The target is the sulfurtransferase complex subunit TusB from Oceanospirillaceae.

Target sequence: MTLHTINKTPAESGALKDCLSALSEGDALILIENAVYAAMPAYAELFTRLPGSVQGYLLDADAQARGLQDLNPDFRVIDYDGFVELSCRYQKVVSWF

Starting binder: GPPKEFVPIPVKVDDKTYPVLIPTEEISPDDKPKEVKAEKKGDAAVVRLTLKSGRKLEVIVEL

Structure prediction before any mutation:
Amino acid sequence: MTLHTINKTPAESGALKDCLSALSEGDALILIENAVYAAMPAYAELFTRLPGSVQGYLLDADAQARGLQDLNPDFRVIDYDGFVELSCRYQKVVSWF
Amino acid sequence: GPPKEFVPIPVKVDDKTYPVLIPTEEISPDDKPKEVKAEKKGDAAVVRLTLKSGRKLEVIVEL
Repeated sequence: MTLHTINKTPAESGALKDCLSALSEGDALILIENAVYAAMPAYAELFTRLPGSVQGYLLDADAQARGLQDLNPDFRVIDYDGFVELSCRYQKVVSWF
Repeated sequence: GPPKEFVPIPVKVDDKTYPVLIPTEEISPDDKPKEVKAEKKGDAAVVRLTLKSGRKLEVIVEL
């Protein structure tokens, strides 16, 4: 089981699209830095076909730094300490750029 | 660019746990540490790992 980190929007790179194509059952993904914009309603359709066992996360600090509100409720908002703990739960961490 | 893959190793220094991310080129997910020793040196820690295979690694992490 793998934790996927993404730091770019779909407008910036193919990172999120490639990540979504590589997901396996029981994986997780976390949106960090600019990728938190993908949790806005305009991008919600990207996540409608996620396997039900895949949990999405986003960093609160990155969302707050960008003034984001009313984000996709399917994503769990976590702080940096939560991100550290989450990373240690998985066998691998894969970073997509 | 191509994705980068890491094995996360939880390392406790004092009362905090840190994720030490080691590239999969250096360590297999199947050869995880059976022993982890960390020594704090100022703003960093020297982390010594003994892997399941018996292989030893040393990494320095910023705290």

All structures and binding changes described here are predictions from a computational model, not experimental observations.

## Candidate 1: P8F+P19L

Two binder prolines give way to larger hydrophobic residues. P8, on the first strand, rests against target S87, Q91, K92 and V93, while P19, on the second, touches target V84.

Predicted binding is reduced, and the starting binder remains the current lead. The model cannot place this candidate reliably, so its contacts are unknown. Phenylalanine may be too bulky for the space around P8, though either mutation could be responsible.

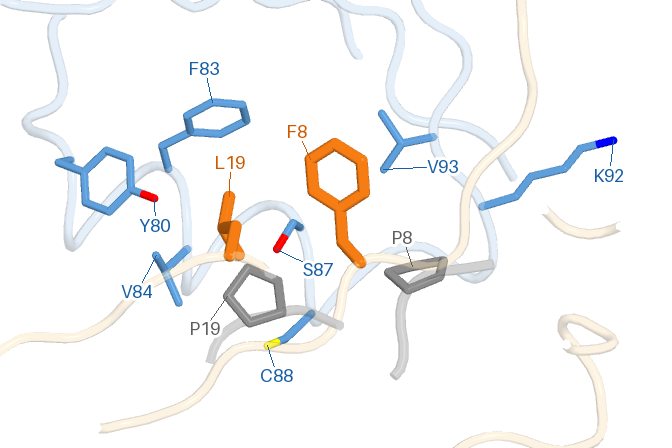
P8F+P19L near target V84, S87, K92 and V93, with old side chains in gray, new ones in orange and target residues in blue. Throughout, dashed lines are the polar contacts of just the one model drawn; the description keeps to bonds found in a majority of the models.

## Candidate 2: L21Y

Binder L21, on the second strand, only grazes target V93. Tyrosine offers a longer reach and a hydroxyl group.

Predicted binding is essentially unchanged, and the mutation is not kept. Y21 packs against target S87 and V93 and hydrogen-bonds to S87, while binder T24 meets target K92. The cost of stripping water from the hydroxyl may offset these additions.

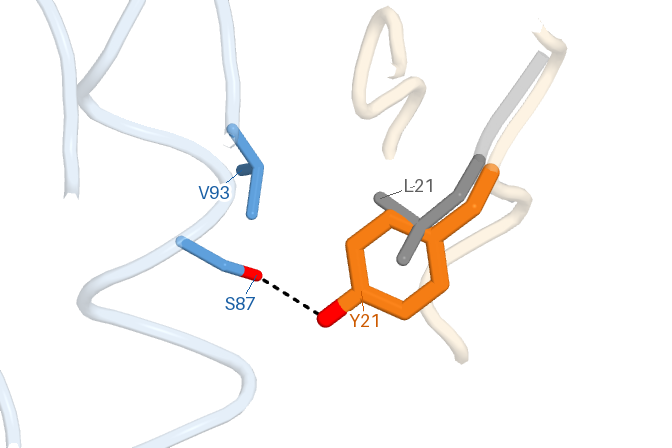
L21Y beside target S87 and V93.

## Candidate 3: K4E+P19L

Binder K4, on the first strand, pairs its backbone with that of target S95 and lies against target F97. Its charge is reversed, and leucine again replaces the binder proline that touches target V84.

The result is a large predicted gain, and this candidate becomes the current lead. E4 keeps the lysine's contacts. L19 packs against target F83 and S87, and its backbone hydrogen-bonds to target Y80. In a binder loop, D30 gains a hydrogen bond to target Q91, while K32 touches that residue and bonds to the backbone of target Y90.

Unlike proline, leucine has a backbone NH to donate, and its side chain can reach farther along the target helix. That is a plausible explanation, although the two mutations are not tested separately.

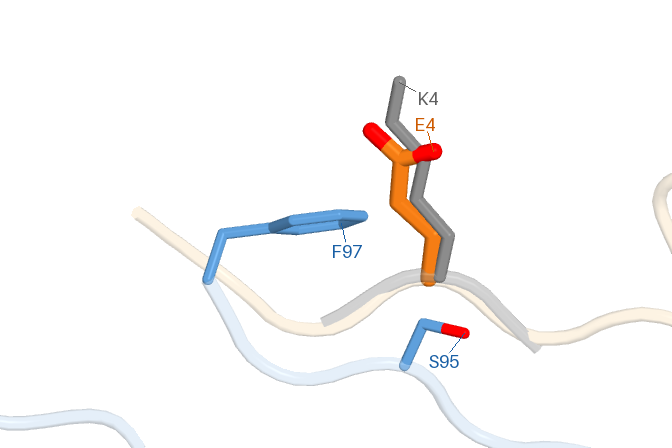
K4E beside target S95 and F97.

## Candidate 4: R48N

Binder R48 sits on the fourth strand and has no lasting contact with the target. Asparagine shortens it and removes its charge.

The mutation is predicted to be tolerated, with no clear benefit, so the current lead stays. Binder P3 picks up a contact with target V94, but N48 remains out of the interface, which probably explains the lack of effect.

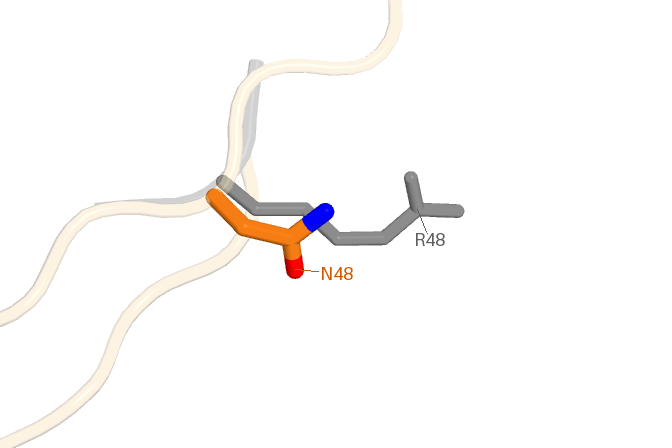
R48N, with no target residue near enough to draw.

## Candidate 5: E5M+K16D

On the binder's first strand, E5 lies against target K92 and V94 and forms a salt bridge with that lysine. K16, on the second strand, touches target Y80.

Together the mutations are predicted to destabilize the complex severely. M5 retains only the packing against target K92, and D16 has no stable partner. Losing the charge pair is a likely cost, since methionine is neutral, but the missing contact with target Y80 may matter too.

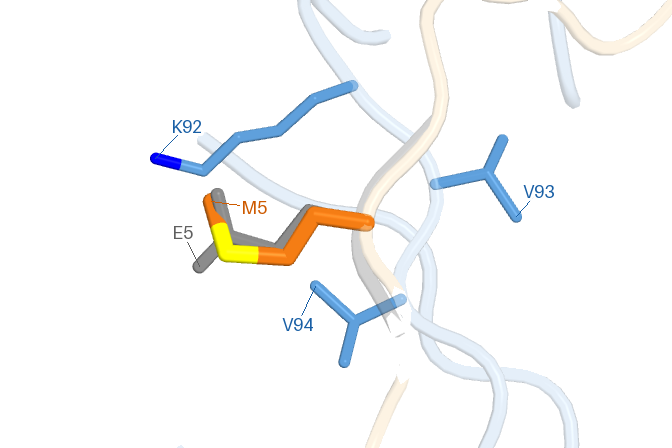
E5M with target K92, V93 and V94.

## Candidate 6: E4F

An aromatic ring replaces binder E4, which shares a backbone hydrogen bond with target S95 and leans on target F97.

This candidate ranks worse than the current lead. F4 preserves both interactions, binder G1 adds a backbone bond with target F97, and binder P3 reaches target V94. The contacts do not explain the loss, a reminder that more of them need not make a better design.

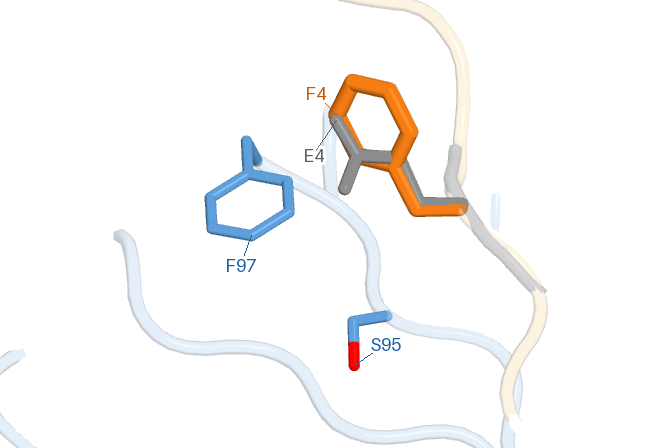
E4F next to target S95 and F97.

## Candidate 7: E5Y+P10A

Both mutations fall on the binder's first strand. E5 supplies the salt bridge to target K92 and touches target V94, while P10 sits against target C88.

A large predicted loss follows, with no dependable binding arrangement to inspect. Tyrosine cannot replace the negative charge, and alanine gives up proline's ring and rigidity, so both may contribute.

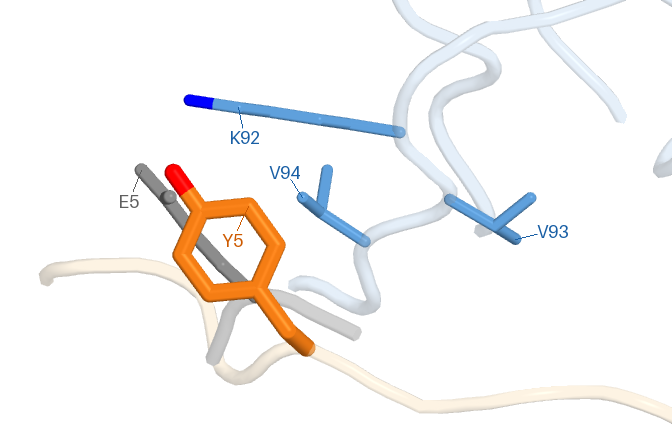
E5Y alongside target K92, V93 and V94.

## Candidate 8: K16L+L19Y

On the binder's second strand, K16 touches target Y80. L19 bonds to the same residue through its backbone and nestles against target F83 and S87.

The pair is predicted to be highly damaging, and the binder's position becomes uncertain. Tyrosine may be too large for leucine's place against the helix, though its effect cannot be separated from that of K16L.

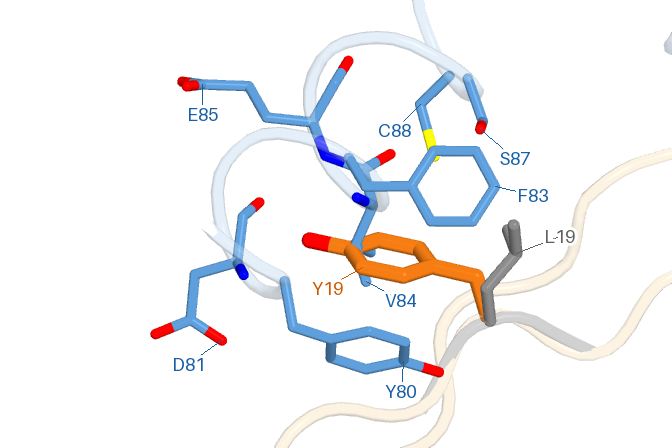
L19Y overlaid on the earlier design's pose, near target Y80, F83, V84 and S87.

## Candidate 9: V7T

Binder V7, on the first strand, makes only glancing contact with target Q91. Threonine has a similar branched shape, with a hydroxyl in place of one methyl group.

Predicted binding is improved, and V7T joins K4E+P19L in the current lead. T7 itself has no persistent target contact. Binder P29 now touches target K92, while binder K32 stops packing against target Q91. These shifts offer no clear explanation, but a polar residue that favors strands may suit a position outside the interface.

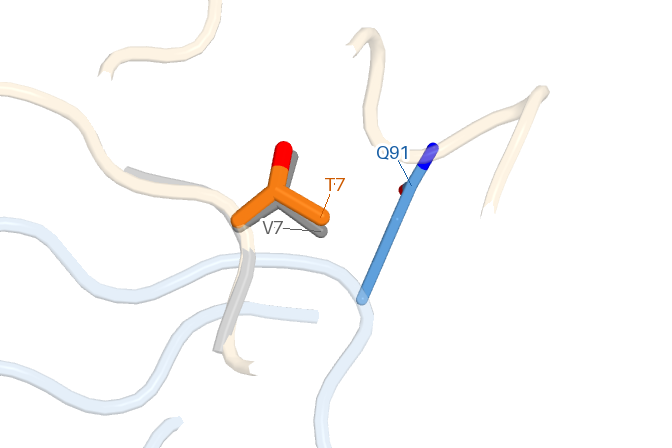
V7T near target Q91.

## Candidate 10: F6N+K32M

Binder F6, on the first strand, pairs backbones with target V93 and rests on target S95. The binder's loop residue K32 hydrogen-bonds to the backbone of target Y90 and Q91.

This candidate ranks far worse. N6 keeps the backbone pairing, packs against target V93 and hydrogen-bonds to target S95, but M32 loses its hold. New contacts link binder G1, P10 and T17 to target D18, V84 and D81, respectively. Meanwhile, target K92 loses its salt bridge with E5 and its contact with P8, and P10 leaves target C88. The interface appears to shift, trading useful interactions for poorer ones.

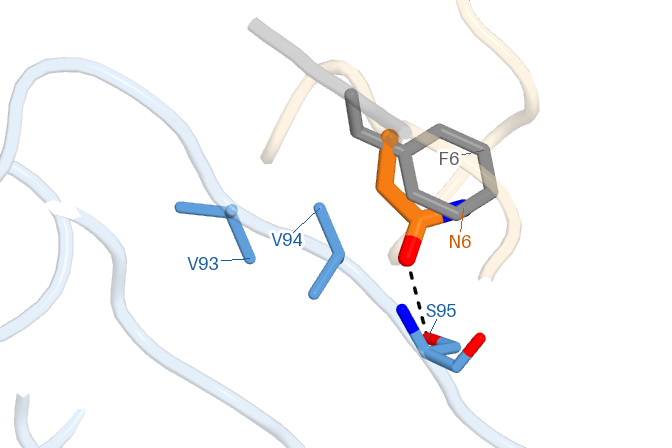
F6N with target V93, V94 and S95.

## Candidate 11: L19W+P29E

Tryptophan replaces binder L19, which meets target Y80, F83 and S87. Glutamate replaces P29, a binder loop residue lying against target Q91 and K92.

Predicted binding is sharply reduced, and the model settles on no trustworthy pose. The large indole ring could crowd the helix, and removing proline could loosen the loop.

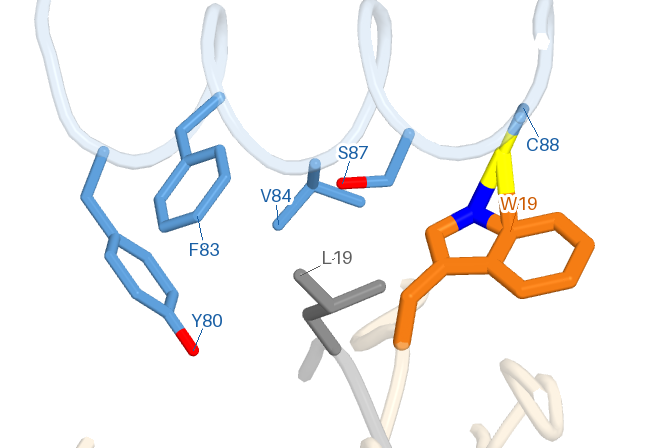
L19W among target Y80, F83, V84, S87 and C88.

## Candidate 12: F6R+L21G

Binder F6 pairs with the backbone of target V93 and contacts target S95. From the binder's second strand, L21 also packs against V93.

The combination brings a large predicted loss and leaves the docking geometry unresolved. One hydrophobic side chain becomes charged and another disappears, which may undermine both the interface and the binder's own sheet.

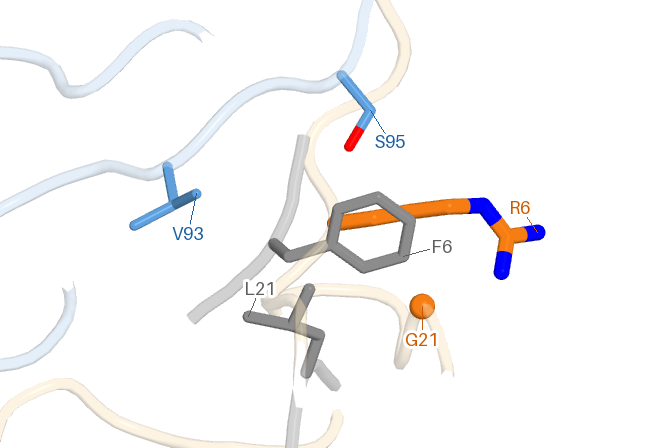
F6R+L21G beside target V93 and S95.

## Candidate 13: P3L+K32M

Two binder loop positions change. P3 lies against target W96, and K32 bonds to the backbone of target Y90 and Q91.

These mutations are predicted to destabilize the complex strongly, and no reliable contacts can be read. Methionine's side chain cannot donate lysine's hydrogen bonds, a possible weakness shared with candidate 10. Proline may also fit the tryptophan ring better than leucine does.

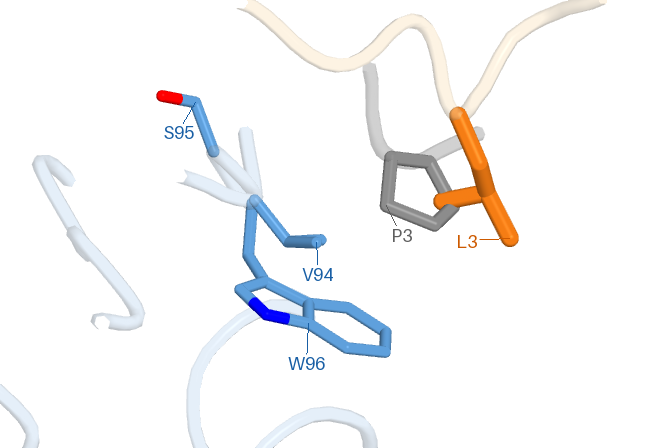
P3L overlaid on the earlier design's pose, with target V94, S95 and W96.

## Candidate 14: L19A+D30N

Binder L19, which contacts target Y80, F83 and S87, is trimmed to alanine. The binder's loop residue D30, hydrogen-bonded to target Q91, becomes a neutral amide.

The candidate ranks worse. A19 touches only target V84, and N30 just brushes target Q91. Binder K32 gains packing against Q91, while binder F6 loses it at target S95. Alanine has a backbone NH, yet the bond to target Y80 disappears, hinting that leucine's side chain helps seat the strand. The lost D30 bond may add to the cost.

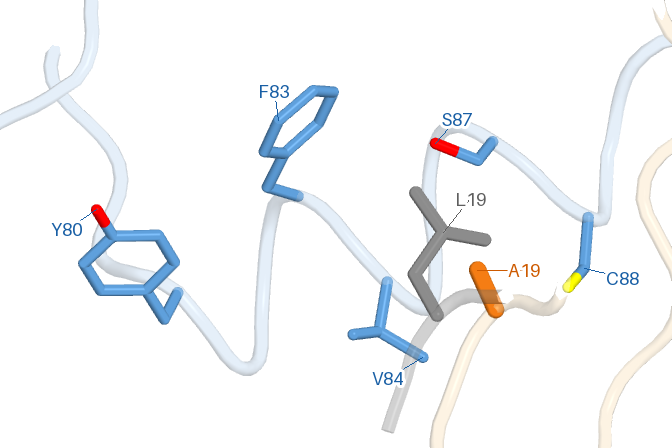
L19A facing target Y80, F83, V84 and S87.

## Candidate 15: E4Q+R48T

This pair neutralizes two binder residues. E4 contacts target S95 and F97, whereas R48 has no regular partner on the target.

Predicted binding is reduced. Q4 holds the backbone bond to target S95 but slips off F97, and T48 stays out of contact. Binder P8 trades target K92 for Q91, and binder P29 loses both. The thinner packing may account for the result, but neither mutation can be singled out.

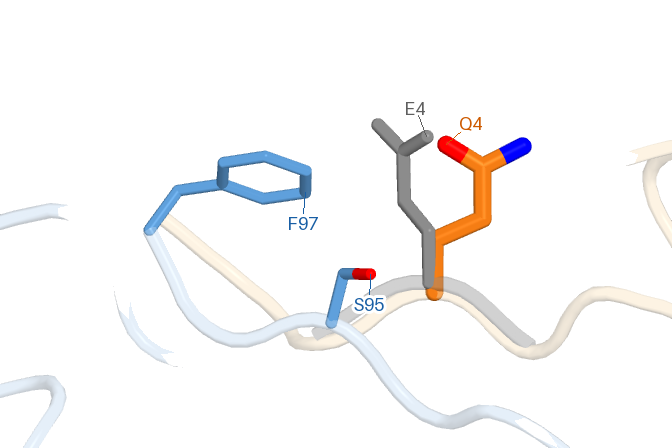
E4Q near target S95 and F97.

## Candidate 16: E5V+K32T

Two long, charged binder residues become short and branched. E5 packs against target K92 and V94 and forms the salt bridge, while K32 reaches the backbone of target Y90 and Q91.

The predicted loss is large. V5 preserves the packing without the salt bridge, T32 has no consistent target contact, and binder D30 loses its bond to target Q91. Packing alone seems a poor substitute for this group of polar interactions.

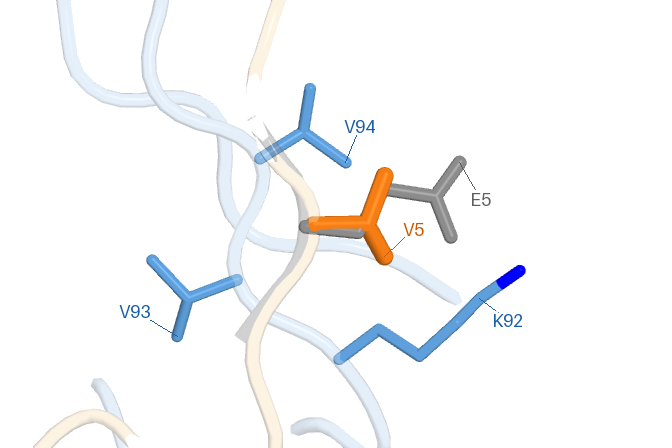
E5V against target K92, V93 and V94.

## Candidate 17: E4R

Binder E4, with its backbone bond to target S95 and its packing against target F97, switches from negative to positive.

Predicted binding is about unchanged, so the current lead keeps glutamate. R4 makes the same contacts, suggesting that the sign of the charge matters little here. This also hints, without proving it, that candidate 3 owes more to P19L than to K4E.

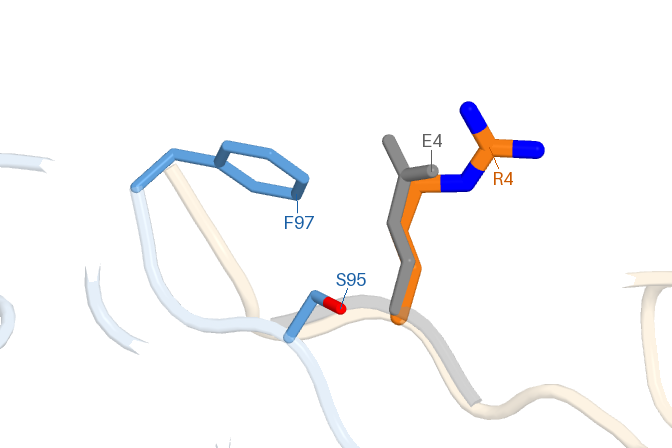
E4R alongside target S95 and F97.

## Candidate 18: P8T+K32R

Binder P8 fits against target S87, K92 and V93, and binder K32 bonds to the backbone of target Y90 and Q91. Threonine removes the proline ring, while arginine preserves the positive charge.

The pair is predicted to be very damaging, and the binder cannot be positioned with confidence. As in candidate 1, proline's compact shape may be hard to replace. Arginine's broader tip might also fit poorly where lysine sits.

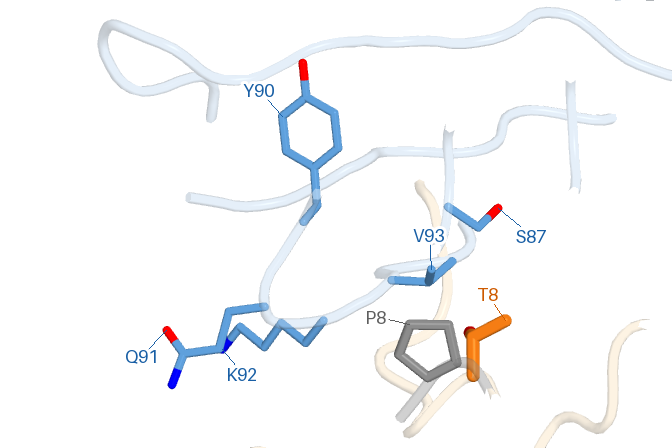
P8T overlaid on the earlier design's pose, with target S87, Q91, K92 and V93.

## The resulting design

The best design overall is candidate 9, carrying K4E+V7T+P19L. It ranks far better than the starting binder, and its interface is predicted with confidence.

Final sequence: GPPEEFTPIPVKVDDKTYLVLIPTEEISPDDKPKEVKAEKKGDAAVVRLTLKSGRKLEVIVEL

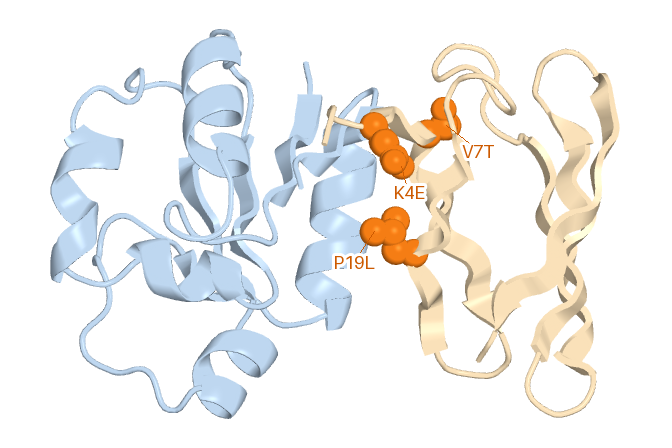
The whole final complex, with the target in pale blue, the binder in pale orange and the side chains of K4E+V7T+P19L as orange spheres.

## What TusB wants from a binder

The predictions favor a binder strand that pairs with the target's C-terminal strand, joining the backbones of binder positions 4 and 6 to target S95 and V93. Glutamate and arginine serve about equally at position 4, where phenylalanine does worse. Threonine is preferred to valine at position 7, despite lacking a lasting target contact.

The other preferences are less certain because they rest mostly on paired mutations. Against the target helix, the favored residue at binder position 19 is leucine, with a backbone free to bond to target Y80 and a medium-sized hydrophobic side chain for target F83 and S87. Designs with proline, alanine or large aromatics there all rank below the final one.

Around target Y90, Q91 and K92, the predictions favor specific polar partners on the binder: glutamate at 5 for the salt bridge, and aspartate at 30 and lysine at 32 for hydrogen bonds. They also favor keeping the binder's hydrophobic F6 and L21, with tyrosine tolerated at 21 in the starting design. Compact prolines complete the fit, with P3 on target W96, P8 among target S87, K92 and V93, P10 on target C88, and P29 against target Q91 and K92.

The changes to avoid, according to these predictions, are trading the polar partners for hydrophobic residues, crowding the helix with large rings, and replacing those four prolines.